# Substitutions in a nanobody designed against a HutD-family protein

The starting design was a 121-residue nanobody (VHH), modelled against the edge and face of a set of strands in a HutD-family protein from Companilactobacillus.

Target sequence: MELLKVTENDYQVSNWSGGQTTEFYLSPTNGEYRPGNFDYRISSATVELDTTEFTPLPGYKRIILPLQNQLTLENNAKTITLAPFQKYYFNGDDKITSHGKCVDFNLIYRSDLEGHINFLIDNKSLKLKEDTEYICYFLHGCSVIFKDDESMQSKFVSKNESLYFKTNSTSTMFVTSAAGSSINPMAILVWTSEKESK

Starting nanobody: QVQLVESGGGSVQAGGSLRLSCAASGVTLSTYDVGWFRQAPGKQREFVAAIGSRSGRTYYADSVKGRFTITRDNAKNTMYLQMDSLKPEDTAVYYCNADEDTDDEIGDTYWGQGTQVTVSS

Residues are numbered sequentially along each chain, not by an antibody scheme. All structures and outcomes here came from computation, and none was measured in an assay.

The nanobody's CDR3 ran alongside a target strand, with Glu105, Gly107 and Thr109 pairing backbone to backbone with target Lys127, Ser125 and Asn123. Binder Asp33 and Asp99 formed salt bridges with target Lys147, and Asp108 with target Lys124. The framework residues Phe37, Phe47 and Trp111 covered a largely nonpolar patch comprising target Ile145, Met152, Phe174 and Thr176, while CDR2 met the target around Asp149 to Ser151.

Each variant was compared with the parent sequence, meaning the best design up to that point.

## 1. Asp99Gln

Checked in silico, Asp99Gln in CDR3 looked like a major downgrade. The aspartate had hydrogen-bonded to target Ser125, lain against Phe174 and paired with Lys147, whereas the variant could not be placed with confidence. Glutamine is neutral and a carbon longer, so lost charge, poorer fit or both may have been responsible.

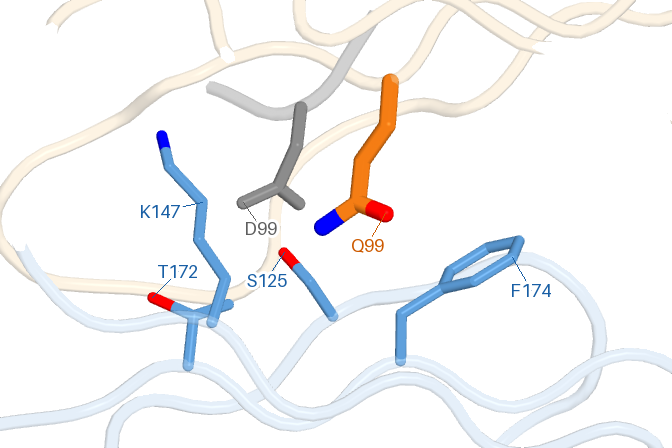
Asp99Gln with the old side chain in gray, the new one in orange, and target Ser125, Lys147, Thr172 and Phe174 in blue. Throughout, dashed lines are the polar contacts of just the one model drawn; the text counts only contacts that most of the models share.

## 2. Glu105Tyr

The computed verdict on Glu105Tyr was a severely impaired binder. This CDR3 glutamate had paired with target Lys127 through its backbone, and no reliable binding mode emerged with tyrosine. Since tyrosine can make the same backbone bond, I suspect its bulky ring was hard to accommodate.

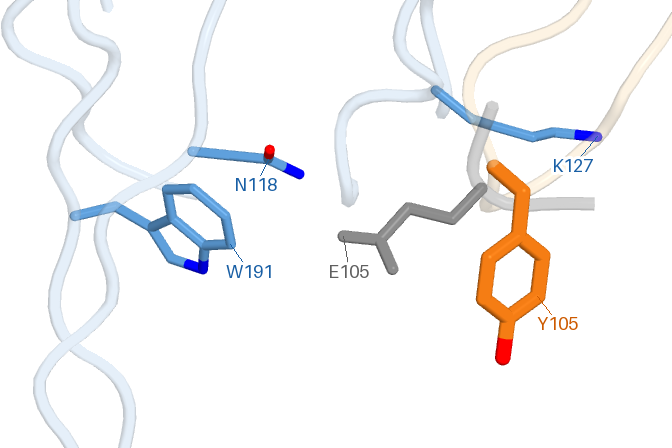
Glu105Tyr laid onto the parent's pose, with target Asn118, Lys127 and Trp191.

## 3. Gly107Leu

With Gly107Leu, the nanobody was expected to bind less tightly. The glycine's backbone had hydrogen-bonded to target Ser125 in the middle of the CDR3 pairing, and the variant's placement was uncertain. Glycine permits close approach and unusual backbone angles, either of which leucine could have prevented.

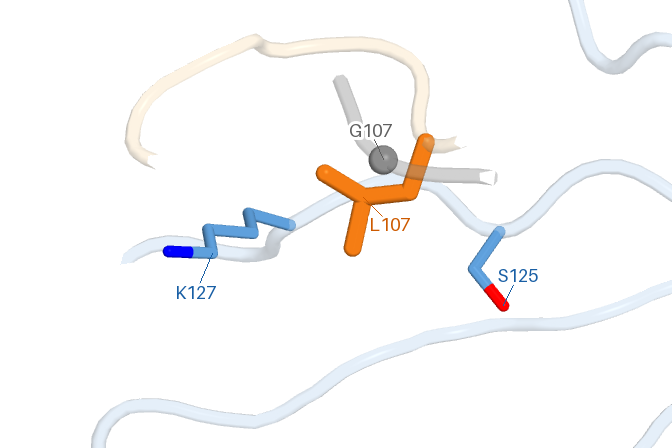
Gly107Leu with target Ser125 and Lys127.

## 4. Tyr59Phe

Tyr59Phe in CDR2 pushed predicted binding upward. The tyrosine had hydrogen-bonded to the backbone of target Asp149 and rested on Glu150 and Ser151; phenylalanine simply leaned on Asp149 and Glu150. Elsewhere, binder Arg45 lost its hydrogen bond to target Ser143, and Gly107 lost one to Ser125. The hydroxyl was apparently dispensable, though these contacts do not explain the gain. This variant became the parent sequence.

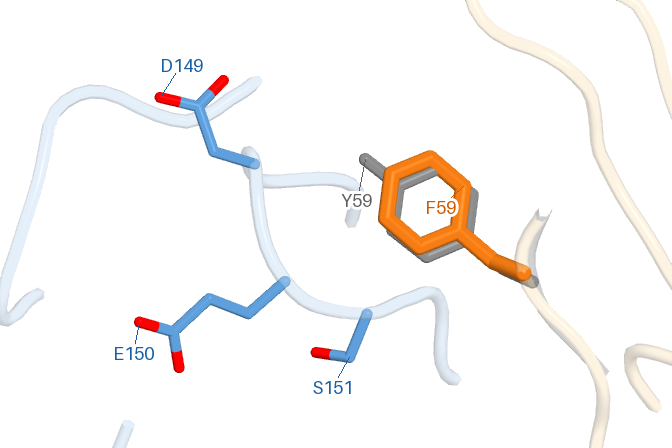
Tyr59Phe with target Asp149, Glu150 and Ser151.

## 5. Asp99Gln with Phe59 in place

Retested on the new parent sequence, Asp99Gln again looked far weaker in silico. Asp99 had still been engaging target Ser125, Lys147 and Phe174, and glutamine again left the complex poorly defined. The repeat suggested a need for a short, acidic side chain here, whether position 59 held tyrosine or phenylalanine.

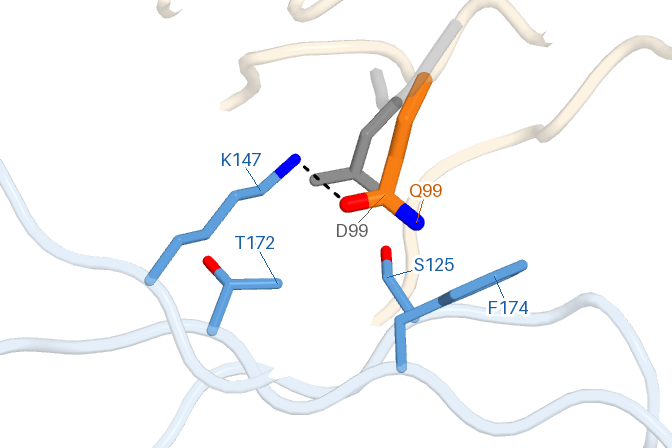
Asp99Gln in the Phe59 background, with target Ser125, Lys147, Thr172 and Phe174.

## 6. Asn97Lys

For Asn97Lys, at the base of CDR3, the prediction was a badly impaired binder. The asparagine had sat against target Phe174, and the lysine variant found no convincing position on the target. A long, charged side chain would probably be costly to bury against this nonpolar surface.

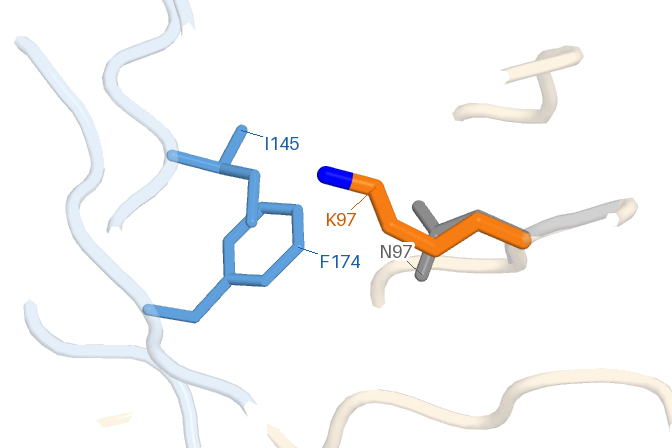
Asn97Lys laid onto the parent's pose, with target Ile145 and Phe174.

## 7. Gly52Leu

With Gly52Leu in CDR2, tighter binding was expected. Glycine had made no consistent contact, while leucine reached target Asp149, plausibly filling empty space beside that loop. Binder Phe59 shifted from Asp149 to Ser151, Glu46 met target Phe156, and Phe37 came away from Met152. Binder Arg45 regained its hydrogen bond to Ser143 but lost one to Ser154, so wider resettling may also have contributed. Leu52 joined Phe59 in the parent sequence.

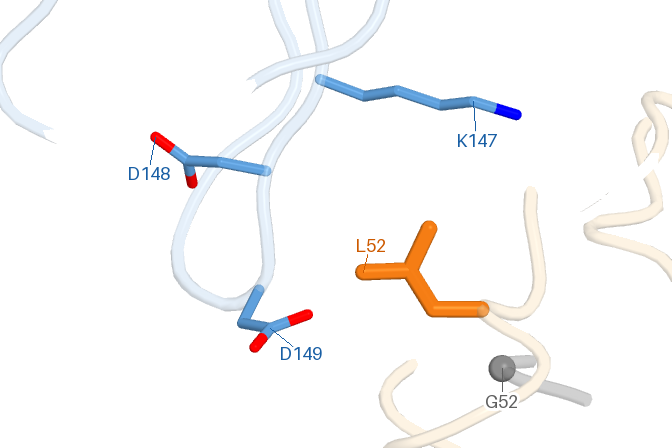
Gly52Leu with target Lys147, Asp148 and Asp149.

## 8. Asp33Glu

Asp33Glu in CDR1 drove predicted binding sharply downward. Yet glutamate, like aspartate, lay against target Lys147 and formed a salt bridge with it. Binder Asn97 and Trp111 gained contact with target Phe174, while Glu46 left Phe156 and Phe59 left Met152. These exchanges hardly account for so large a loss, although the extra carbon may have nudged the nanobody out of its preferred seating.

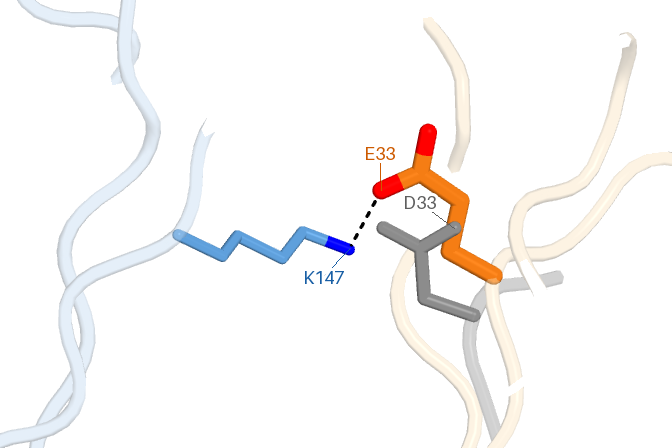
Asp33Glu with target Lys147.

## 9. Thr109Ile

In silico, Thr109Ile in CDR3 looked like an upgrade. Isoleucine kept threonine's backbone bond to target Asn123 and its packing on Asn123 and Lys124, and also reached Ser125 and Phe174. Binder Arg45 additionally met target Ala179. Replacing a hydroxyl with an ethyl group probably gave better cover for the Phe174 ring while preserving a strand-friendly branched shape. The parent sequence now carried Leu52, Phe59 and Ile109.

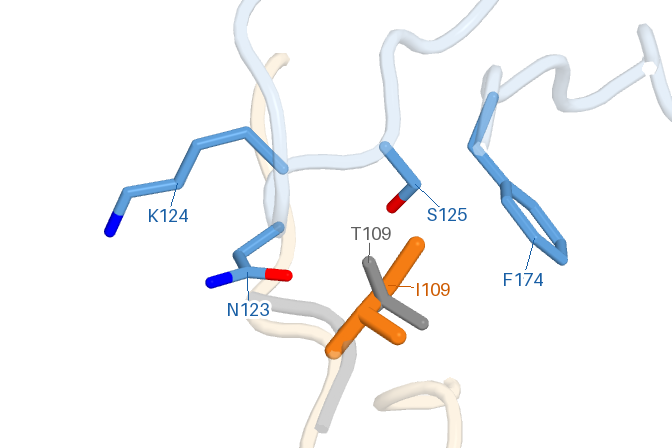
Thr109Ile with target Asn123, Lys124, Ser125 and Phe174.

## 10. Asp104Gln

The computed verdict on Asp104Gln was an equivalent binder. Both side chains only grazed target Lys127, so the charge at this peripheral CDR3 position seemed to contribute little. The parent sequence kept its aspartate.

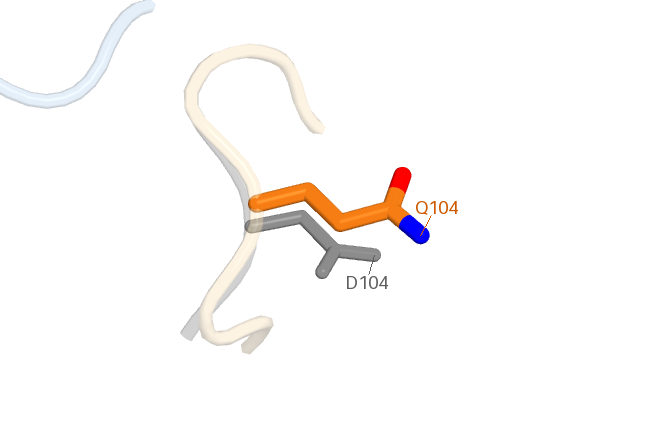
Asp104Gln, with no target residue near enough to be drawn.

## 11. Glu105Pro

With Glu105Pro, the nanobody was expected to bind about as tightly, and the substitution was not kept. Proline gave up glutamate's hydrogen bond to target Asn118 and its contact with Leu126, while binder Gln44 picked up target Gly141. The backbone bond to Lys127 survived, presumably through the carbonyl, since proline has no amide hydrogen. The glutamate side chain thus appeared expendable, which supports bulk as the earlier problem with tyrosine.

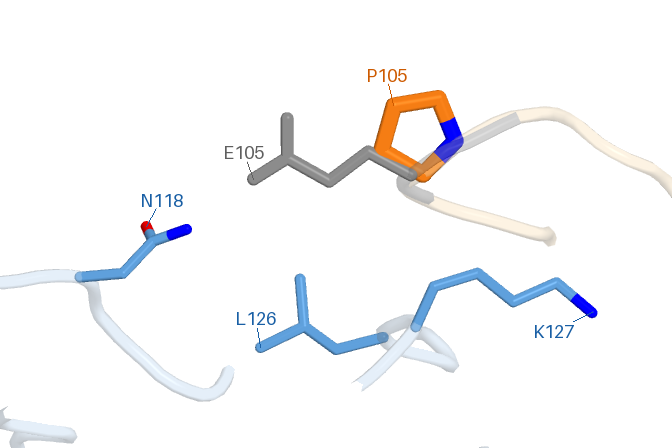
Glu105Pro with target Asn118, Leu126 and Lys127.

## 12. Phe59His

Phe59His left predicted binding essentially where it was. Phenylalanine had by now settled on target Glu150, Ser151 and Met152; histidine kept the latter two and hydrogen-bonded to the Glu150 backbone. Binder Leu52 spread onto Glu150 and Ser151, and Arg54 formed a salt bridge with Asp149, but Asp99 lost its bond to target Ser125. Either ring seemed adequate, and the new polar contacts brought no net benefit. Phe59 stayed.

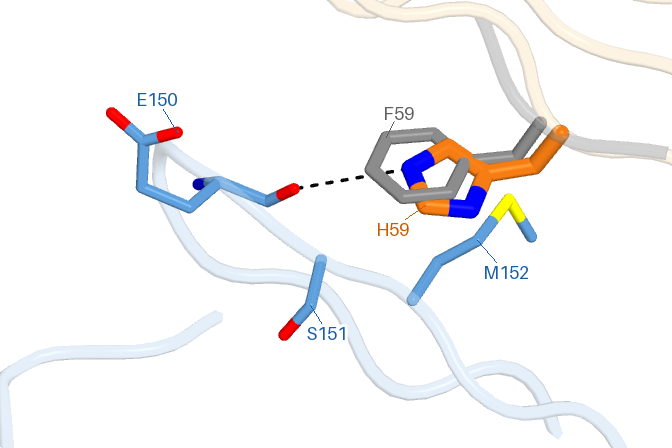
Phe59His with target Glu150, Ser151 and Met152.

## 13. Asp33Ala

Checked in silico, Asp33Ala looked like a wash and was not carried forward. Alanine still touched target Lys147, without the salt bridge. Binder Leu52 gained contact with target Glu150, Ser151 and Met152, while Asp99 lost its hydrogen bond to Ser125 and Ile109 its packing there. Taken with the glutamate result, this suggested that staying short mattered more than charge at position 33, perhaps because Asp99 could still partner the lysine.

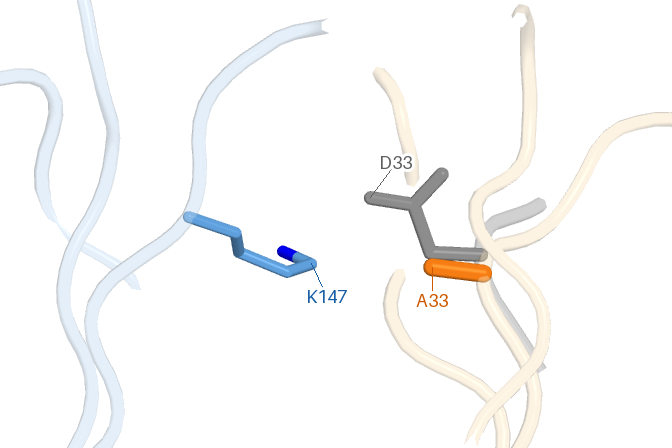
Asp33Ala with target Lys147.

## 14. Ile106Leu

Ile106Leu in CDR3 was predicted to give an equivalent binder. Isoleucine had rested on target Lys124, and leucine rested on Leu126 instead. Those side chains project from the same face of the strand, so one modest contact probably replaced another. Ile106 was retained.

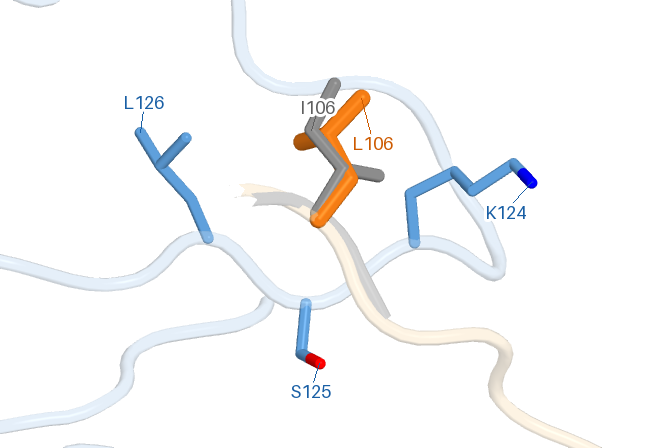
Ile106Leu with target Lys124, Ser125 and Leu126.

## 15. Ile109Met

With Ile109Met, binding was expected to be about as tight. Methionine reproduced isoleucine's backbone bond to target Asn123 and its packing against Asn123, Lys124, Ser125 and Phe174. Because methionine is unbranched, nonpolar reach seemed more important here than branching. The parent sequence was unchanged.

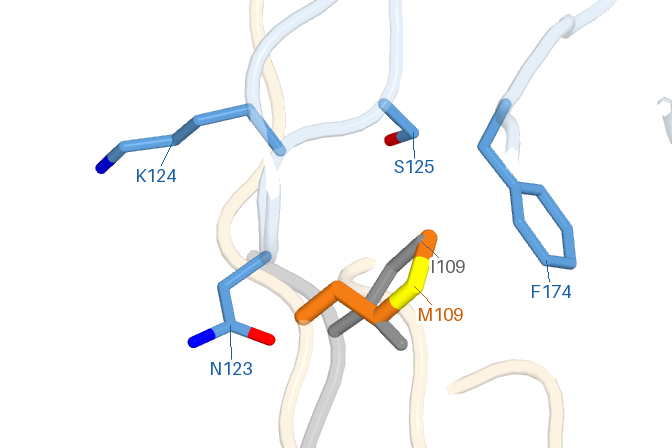
Ile109Met with target Asn123, Lys124, Ser125 and Phe174.

## 16. Ile106Gln

Ile106Gln moved predicted binding neither up nor down appreciably. Glutamine abandoned isoleucine's contact with target Lys124 and only brushed Ser125 and Leu126. As both a polar residue and leucine were tolerated, this side chain probably contributed little. The substitution was not adopted.

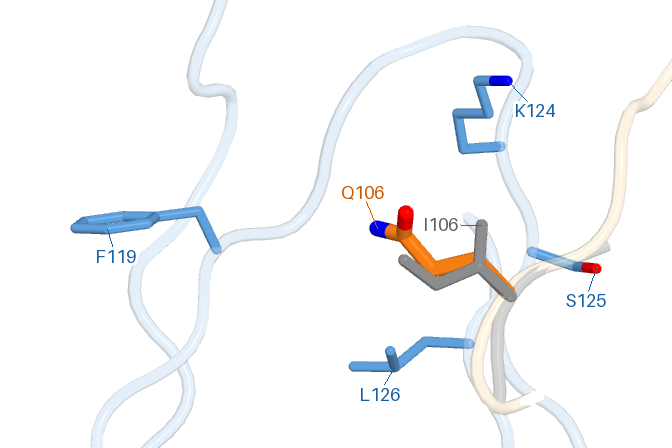
Ile106Gln with target Phe119, Lys124, Ser125 and Leu126.

## The resulting design

The best design overall was the ninth variant, combining Gly52Leu, Tyr59Phe and Thr109Ile. It was predicted to bind far better than the starting nanobody, with a confidently modelled interface.

Final nanobody: QVQLVESGGGSVQAGGSLRLSCAASGVTLSTYDVGWFRQAPGKQREFVAAILSRSGRTFYADSVKGRFTITRDNAKNTMYLQMDSLKPEDTAVYYCNADEDTDDEIGDIYWGQGTQVTVSS

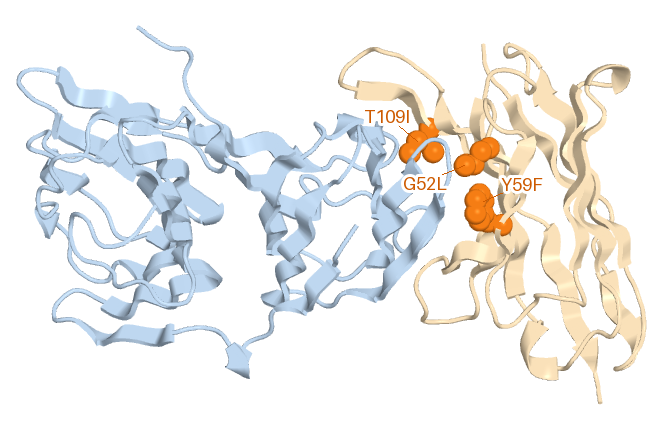
The final complex, with the target in pale blue, the nanobody in pale orange and the substituted side chains as orange spheres.

## What this target wants from a binder

The predictions favored a CDR3 that pairs with the target backbone from Asn123 to Lys127 through binder positions 105, 107 and 109, with glycine at 107 and a sizeable nonpolar residue, isoleucine or methionine, at 109 against target Phe174. They also favored Asp99 between target Ser125 and Lys147, and a short residue, aspartate or alanine, at 33.

In CDR2, the models preferred leucine to glycine at 52, beside target Asp149, and phenylalanine or histidine at 59, against Glu150 to Met152. Binder Phe37, Phe47 and Trp111 covered the patch formed by target Ile145, Met152, Phe174 and Thr176, and Asp108 paired with target Lys124, but these positions were never varied.

The predictions argued against glutamate at 33, lysine at 97, glutamine at 99, tyrosine at 105 and leucine at 107, each larger than the residue it replaced at an existing contact. Positions 104 and 106 tolerated the substitutions tried, as did 105 with proline. Added nonpolar bulk was favored where there appeared to be room for it, whereas a hydrogen bond or salt bridge alone was a poor guide to predicted binding.